Engineer: The target is RelE, the toxin of the RelE/RelB toxin-antitoxin system from Pseudomonadota: MLTTITELPEYIKRADSLLTDFERRAVIDYLAEHPLAGDVMEGTGGIRKLRWGRGSKGKSGGVRVIYYYHDQRIPLYLLTMFGKGERANLSKADRNALSRLVSILVRTALEVNHG

The starting design is an antibody Fv, numbered sequentially along each chain: VH: QVQLVQSGAEVKKPGASVKVSCKGSGYKIKWYAIHWVRQAPGQRLEWIGEIYPVYGNRKYNQKFKGRVTLTVDISASTAYMELSSLRSEDTAVYYCAREIDYASDDYDLEIWGQGTLVTVSS VL: DVVMTQSPLSLPVTPGEPASISCRSSQSLEDSTGNSLLNWYLQKPGQSPQLLIYGASNRESGVPDRFSGSGSGTDFTLKISRVEAEDVGVYYCMQEGEDSATFGQGTKVEIK

How does it sit?

Analyst: Every structure and effect on binding here is a model's prediction, with no assay behind it. Heavy-chain K28, K30, W31 and Y55 lie along the target's helical stretch from F22 to E33. CDR-H3 meets target strand residues L50 to W52 and the following loop, including R54. The light chain reaches target K59, S60 and K84.

Engineer: What about heavy-chain Y to V at position 102 with A to Q at position 103?

Analyst: The pair is expected to reduce affinity. In CDR-H3, Y102 hydrogen-bonds to target E23 and rests against W52 and R54. Valine trades E23 and R54 for Y30 and the G53 backbone. Q103 keeps alanine's contact with target L50 but not Y30. New contacts elsewhere apparently don't compensate, and neither mutation can be blamed alone.

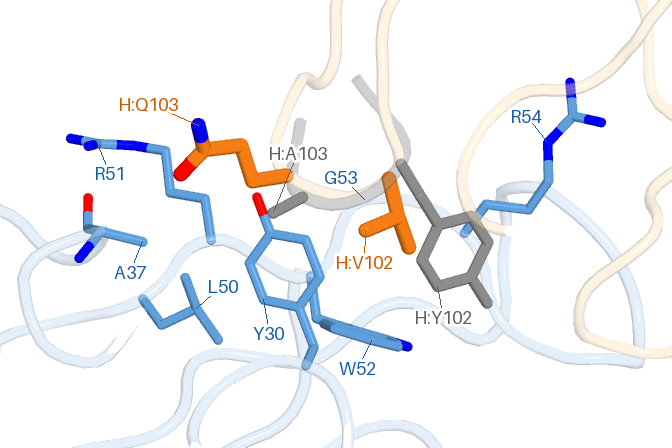
Heavy-chain Y to V at 102 and A to Q at 103, old side chains gray and new orange, with target residues including Y30, W52 and R54 in blue. The close-ups each come from a single predicted structure, whose polar contacts are dashed; only those that persist from model to model count as bonds in the text.

Engineer: And light-chain T to K at position 33?

Analyst: That is expected to reduce affinity sharply. This CDR-L1 threonine lies against target K84, and the lysine design has no reliable pose. Repulsion between the two lysines is a plausible cause.

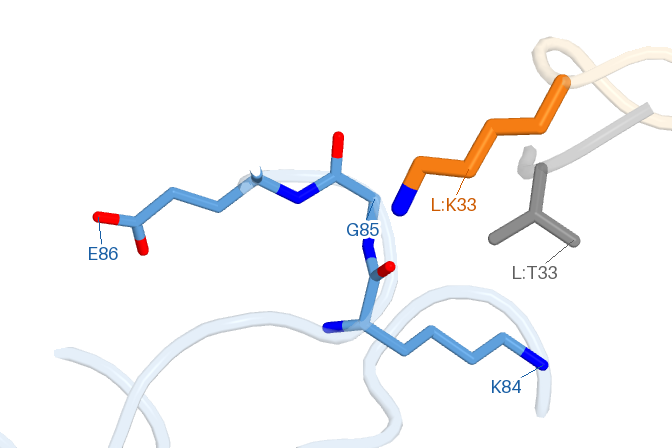
Light-chain T to K at 33, overlaid on the earlier pose, near target K84, G85 and E86.

Engineer: Heavy-chain Y to L at position 55 with E to D at position 99?

Analyst: Together they are expected to reduce affinity steeply. Y55 in CDR-H2 covers target F22 and E23, while E99 in CDR-H3 forms a salt bridge with target R54. Both side chains shrink, but their placement is uncertain and this design can't separate their effects.

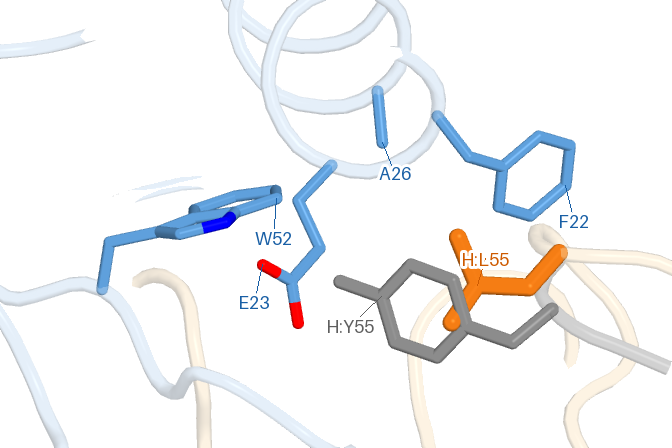
Heavy-chain Y to L at 55, with target F22, E23, A26 and W52.

Engineer: Heavy-chain Y to F at position 102 with Y to T at position 107?

Analyst: Predicted affinity holds about level, so the working design stays. F102 keeps target W52 and R54 but loses the hydrogen bond to E23. T107 retains target K59 while giving up G53, R54 and K84. New CDR-H2 contacts with target G55 and S56 may offset those losses.

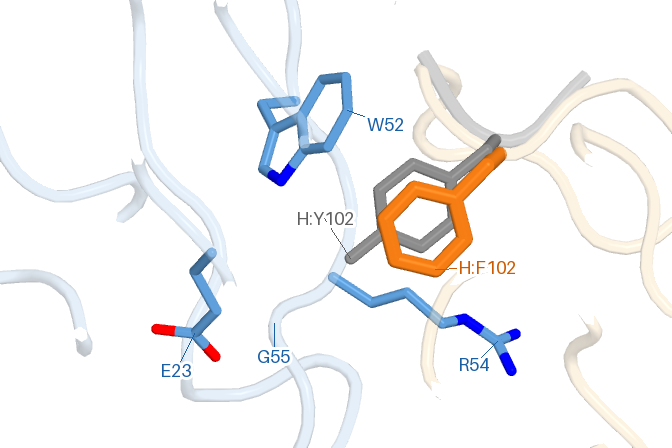
Heavy-chain Y to F at 102, with target E23, W52 and R54.

Engineer: What does heavy-chain E to D at position 99 do alone?

Analyst: It is expected to reduce affinity greatly, and no dependable pose emerges. Aspartate keeps the charge but is one methylene shorter, so the bridge to target R54 probably needs glutamate's reach.

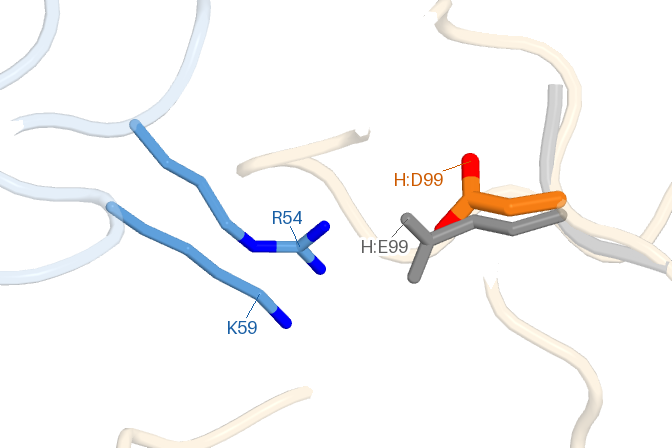
Heavy-chain E to D at 99, overlaid on the earlier pose, near target R54 and K59.

Engineer: Heavy-chain V to A at position 54 with S to T at position 104?

Analyst: These are expected to reduce affinity severely. V54 in CDR-H2 only grazes target A26, and S104 in CDR-H3 brushes target R51 and G53. The new pose is uncertain, and such light contacts don't explain the loss.

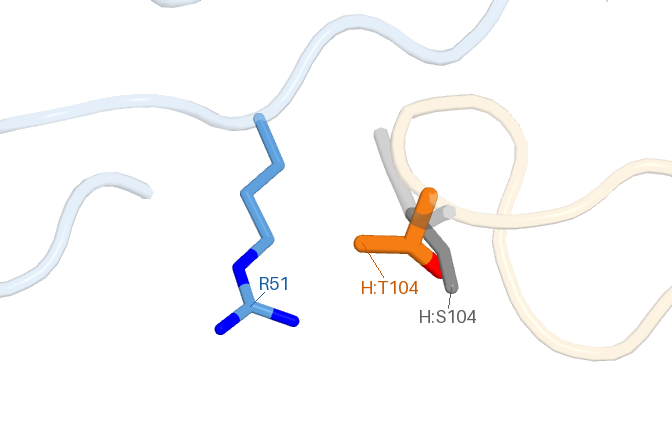
Heavy-chain S to T at 104, overlaid on the earlier pose, beside target R51.

Engineer: How about heavy-chain E to W at position 50?

Analyst: Tryptophan is expected to reduce affinity markedly. E50 in CDR-H2 has no persistent target contact, yet the design can no longer be placed reliably. A bulky ring may crowd the space near target R54, or the negative charge may be missed.

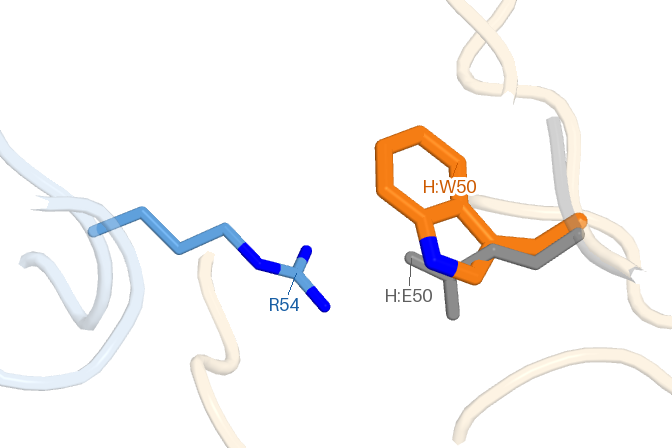
Heavy-chain E to W at 50, overlaid on the earlier pose, near target R54.

Engineer: Heavy-chain K to R at position 28?

Analyst: Affinity is expected to stay much the same, and lysine remains. Either residue at this CDR-H1 position forms a salt bridge with target E33, suggesting that the shared charge is what counts.

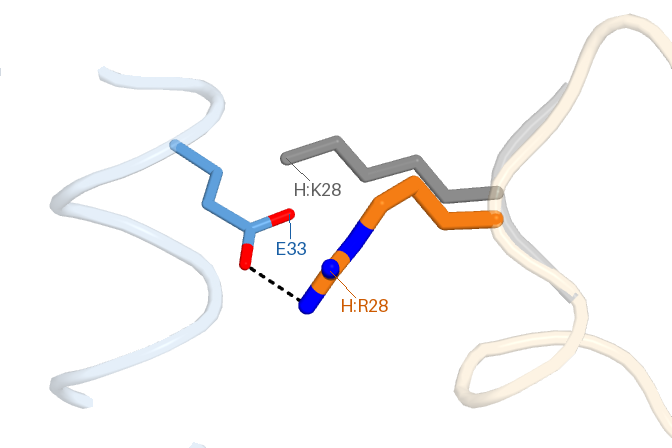
Heavy-chain K to R at 28, with target E33.

Engineer: And heavy-chain Y to D at position 52?

Analyst: This mutation is expected to reduce affinity greatly. The CDR-H2 tyrosine just skims target R54, and the aspartate design has no trustworthy pose. The ring may help shape the site around that arginine in a way a small acid cannot.

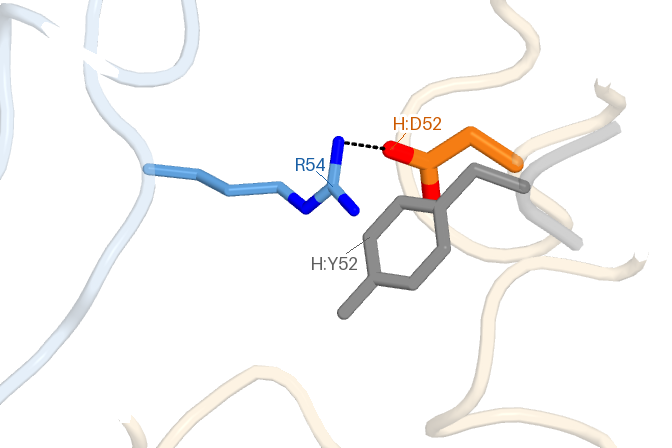
Heavy-chain Y to D at 52, with target R54.

Engineer: Heavy-chain D to Q at position 105?

Analyst: Glutamine is expected to reduce affinity sharply. D105 in CDR-H3 forms salt bridges with target strand residues R51 and R64. A neutral amide cannot pair with their charges, which may be why the pose becomes uncertain.

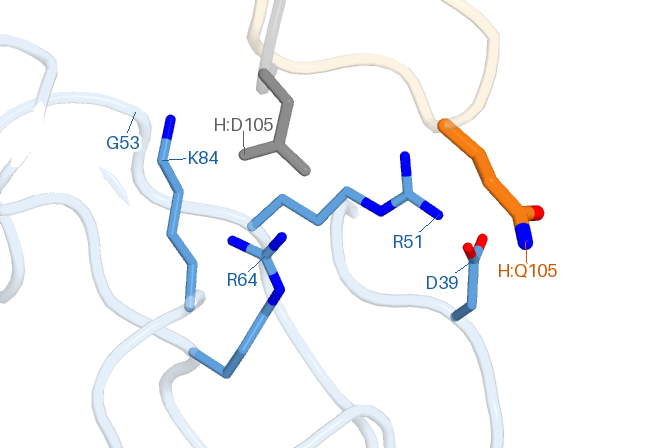
Heavy-chain D to Q at 105, overlaid on the earlier pose, near target R51, R64 and K84.

Engineer: What about heavy-chain K to R at position 30 with D to R at position 106?

Analyst: The pair is expected to enhance affinity, and both enter the working design. K30 in CDR-H1 bridges to target E33, while arginine's broader charged group reaches both D29 and E33. Position 106 in CDR-H3 has no lasting target contact either way, though neighbouring Y107 gains packing against target G53. The extra bridge may help, but neither mutation is isolated.

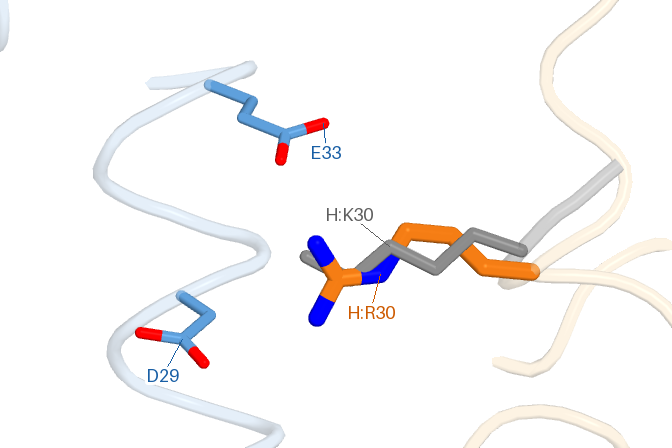
Heavy-chain K to R at 30, with target D29 and E33.

Engineer: Heavy-chain N to S at position 57?

Analyst: Little change in affinity is predicted, so asparagine stays. Neither residue at this CDR-H2 position consistently touches the target here. Heavy-chain Y55 loses contact with target F22, at no evident cost.

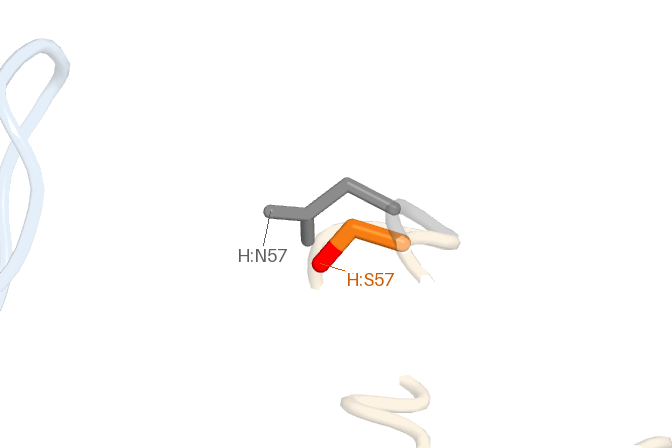
Heavy-chain N to S at 57, with no target residue near enough to draw.

Engineer: Heavy-chain Y to F at position 55 with D to Q at position 105?

Analyst: That combination is expected to reduce affinity drastically, leaving the pose unresolved. In the working design, Y55 hydrogen-bonds to target W52 and the R54 backbone, and phenylalanine lacks its hydroxyl. Q105 removes the charge facing target R51 and R64, and its earlier result suggests it could account for the loss by itself.

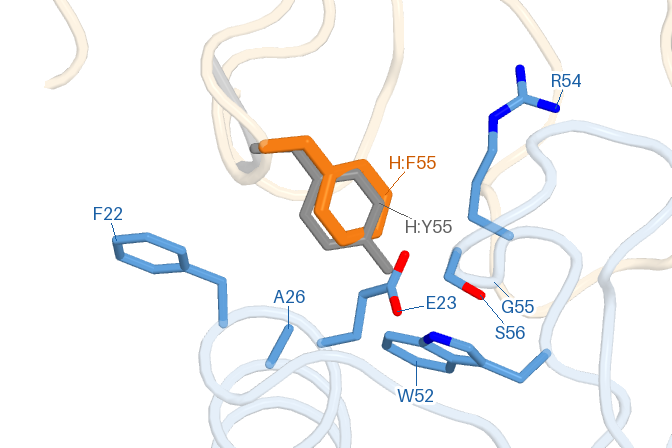
Heavy-chain Y to F at 55, with target F22, E23, W52 and R54.

Engineer: And heavy-chain P to A at position 53?

Analyst: Alanine is expected to enhance affinity and joins the working design. Contacts don't explain it: neither residue steadily meets the target, and heavy-chain S104 loses a backbone hydrogen bond to target G53. Removing proline's constraint may let CDR-H2 settle more comfortably.

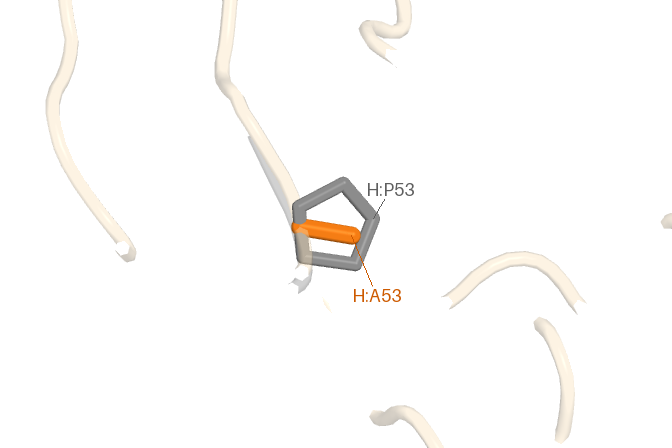
Heavy-chain P to A at 53, with no target residue near enough to draw.

Engineer: Heavy-chain Y to I at position 55 with light-chain E to N at position 96?

Analyst: They are expected to reduce affinity. Isoleucine keeps only target F22, losing tyrosine's hydrogen bonds and its packing against E23, G55 and S56. In CDR-L3, the salt bridge from E96 to target K59 becomes a hydrogen bond. Either loss could matter.

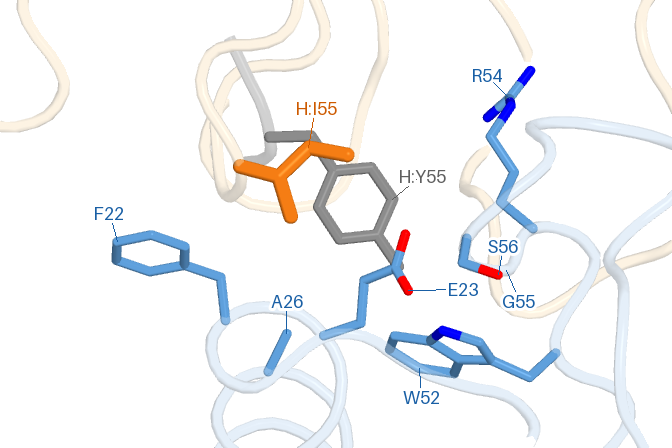
Heavy-chain Y to I at 55, with target F22, E23, W52 and S56.

Engineer: Heavy-chain Y to D at position 107 with light-chain T to D at position 33?

Analyst: The two acids are expected to reduce affinity heavily. D107 keeps only target K59, dropping G53, R54 and K84. Light-chain D33 swaps contact with target K84 for a salt bridge to R64, and CDR-L3 loses hydrogen bonds to target K59. Added negative charge apparently can't replace that network.

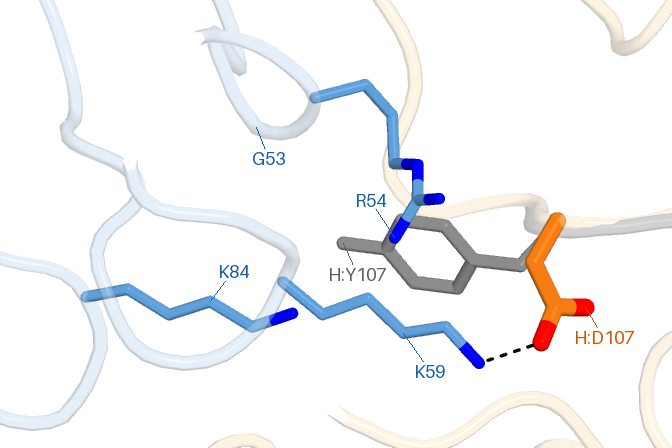
Heavy-chain Y to D at 107, with target G53, R54, K59 and K84.

Engineer: How about heavy-chain I to S at position 100?

Analyst: Serine is expected to enhance affinity and is kept. The CDR-H3 isoleucine makes no stable target contact, whereas serine hydrogen-bonds to target R54 through both side chain and backbone. The backbones of heavy-chain D101 and S104 also gain bonds to that arginine, so a small polar residue probably lets the loop close around it.

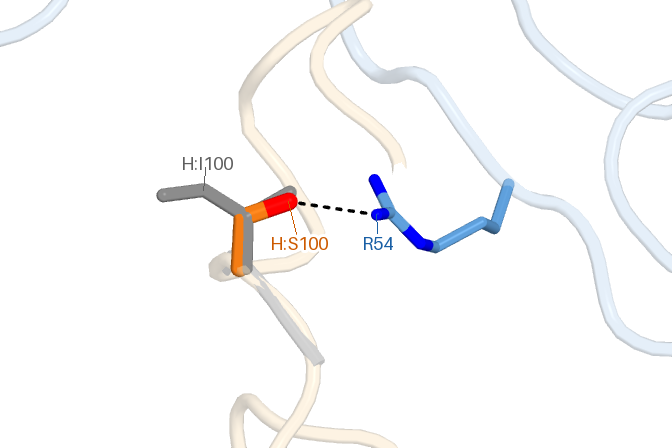
Heavy-chain I to S at 100, with target R54.

Engineer: Which design comes out best overall?

Analyst: The one with heavy-chain R30, A53, S100 and R106. Together these are expected to enhance affinity greatly over the start, with a confidently predicted interface: VH: QVQLVQSGAEVKKPGASVKVSCKGSGYKIRWYAIHWVRQAPGQRLEWIGEIYAVYGNRKYNQKFKGRVTLTVDISASTAYMELSSLRSEDTAVYYCARESDYASDRYDLEIWGQGTLVTVSS VL: DVVMTQSPLSLPVTPGEPASISCRSSQSLEDSTGNSLLNWYLQKPGQSPQLLIYGASNRESGVPDRFSGSGSGTDFTLKISRVEAEDVGVYYCMQEGEDSATFGQGTKVEIK

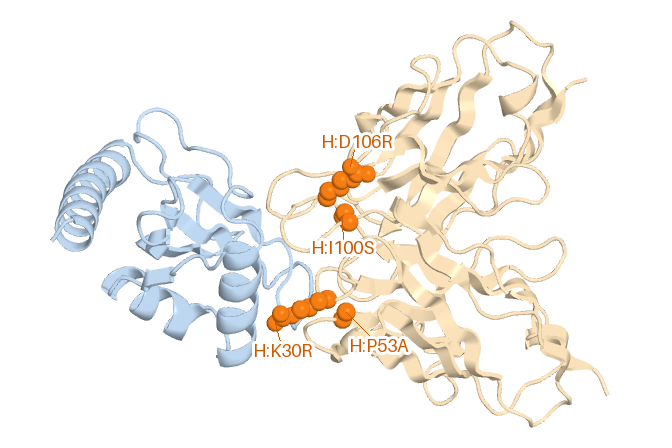
The final complex, target pale blue and binder pale orange, with side chains that differ from the start as orange spheres.

Engineer: So what does this target want from a binder?

Analyst: The predictions favor surrounding target R54 with heavy-chain glutamate at 99, serine at 100, tyrosine at 52 and an aromatic ring at 102. They favor acids facing the other basic residues: heavy-chain D105 by target R51 and R64, light-chain D31 by target K84, and light-chain E96 by target K59. Along the target helix, they favor positive side chains at heavy-chain 28 and 30 and the rings of W31 and Y55, with alanine over proline at nearby 53.

They disfavor shortening heavy-chain E99, neutralizing D105, putting tryptophan at heavy-chain 50, or placing lysine at light-chain 33. The case for keeping heavy-chain Y55 and a ring at 102 is less certain, since it rests on paired mutations.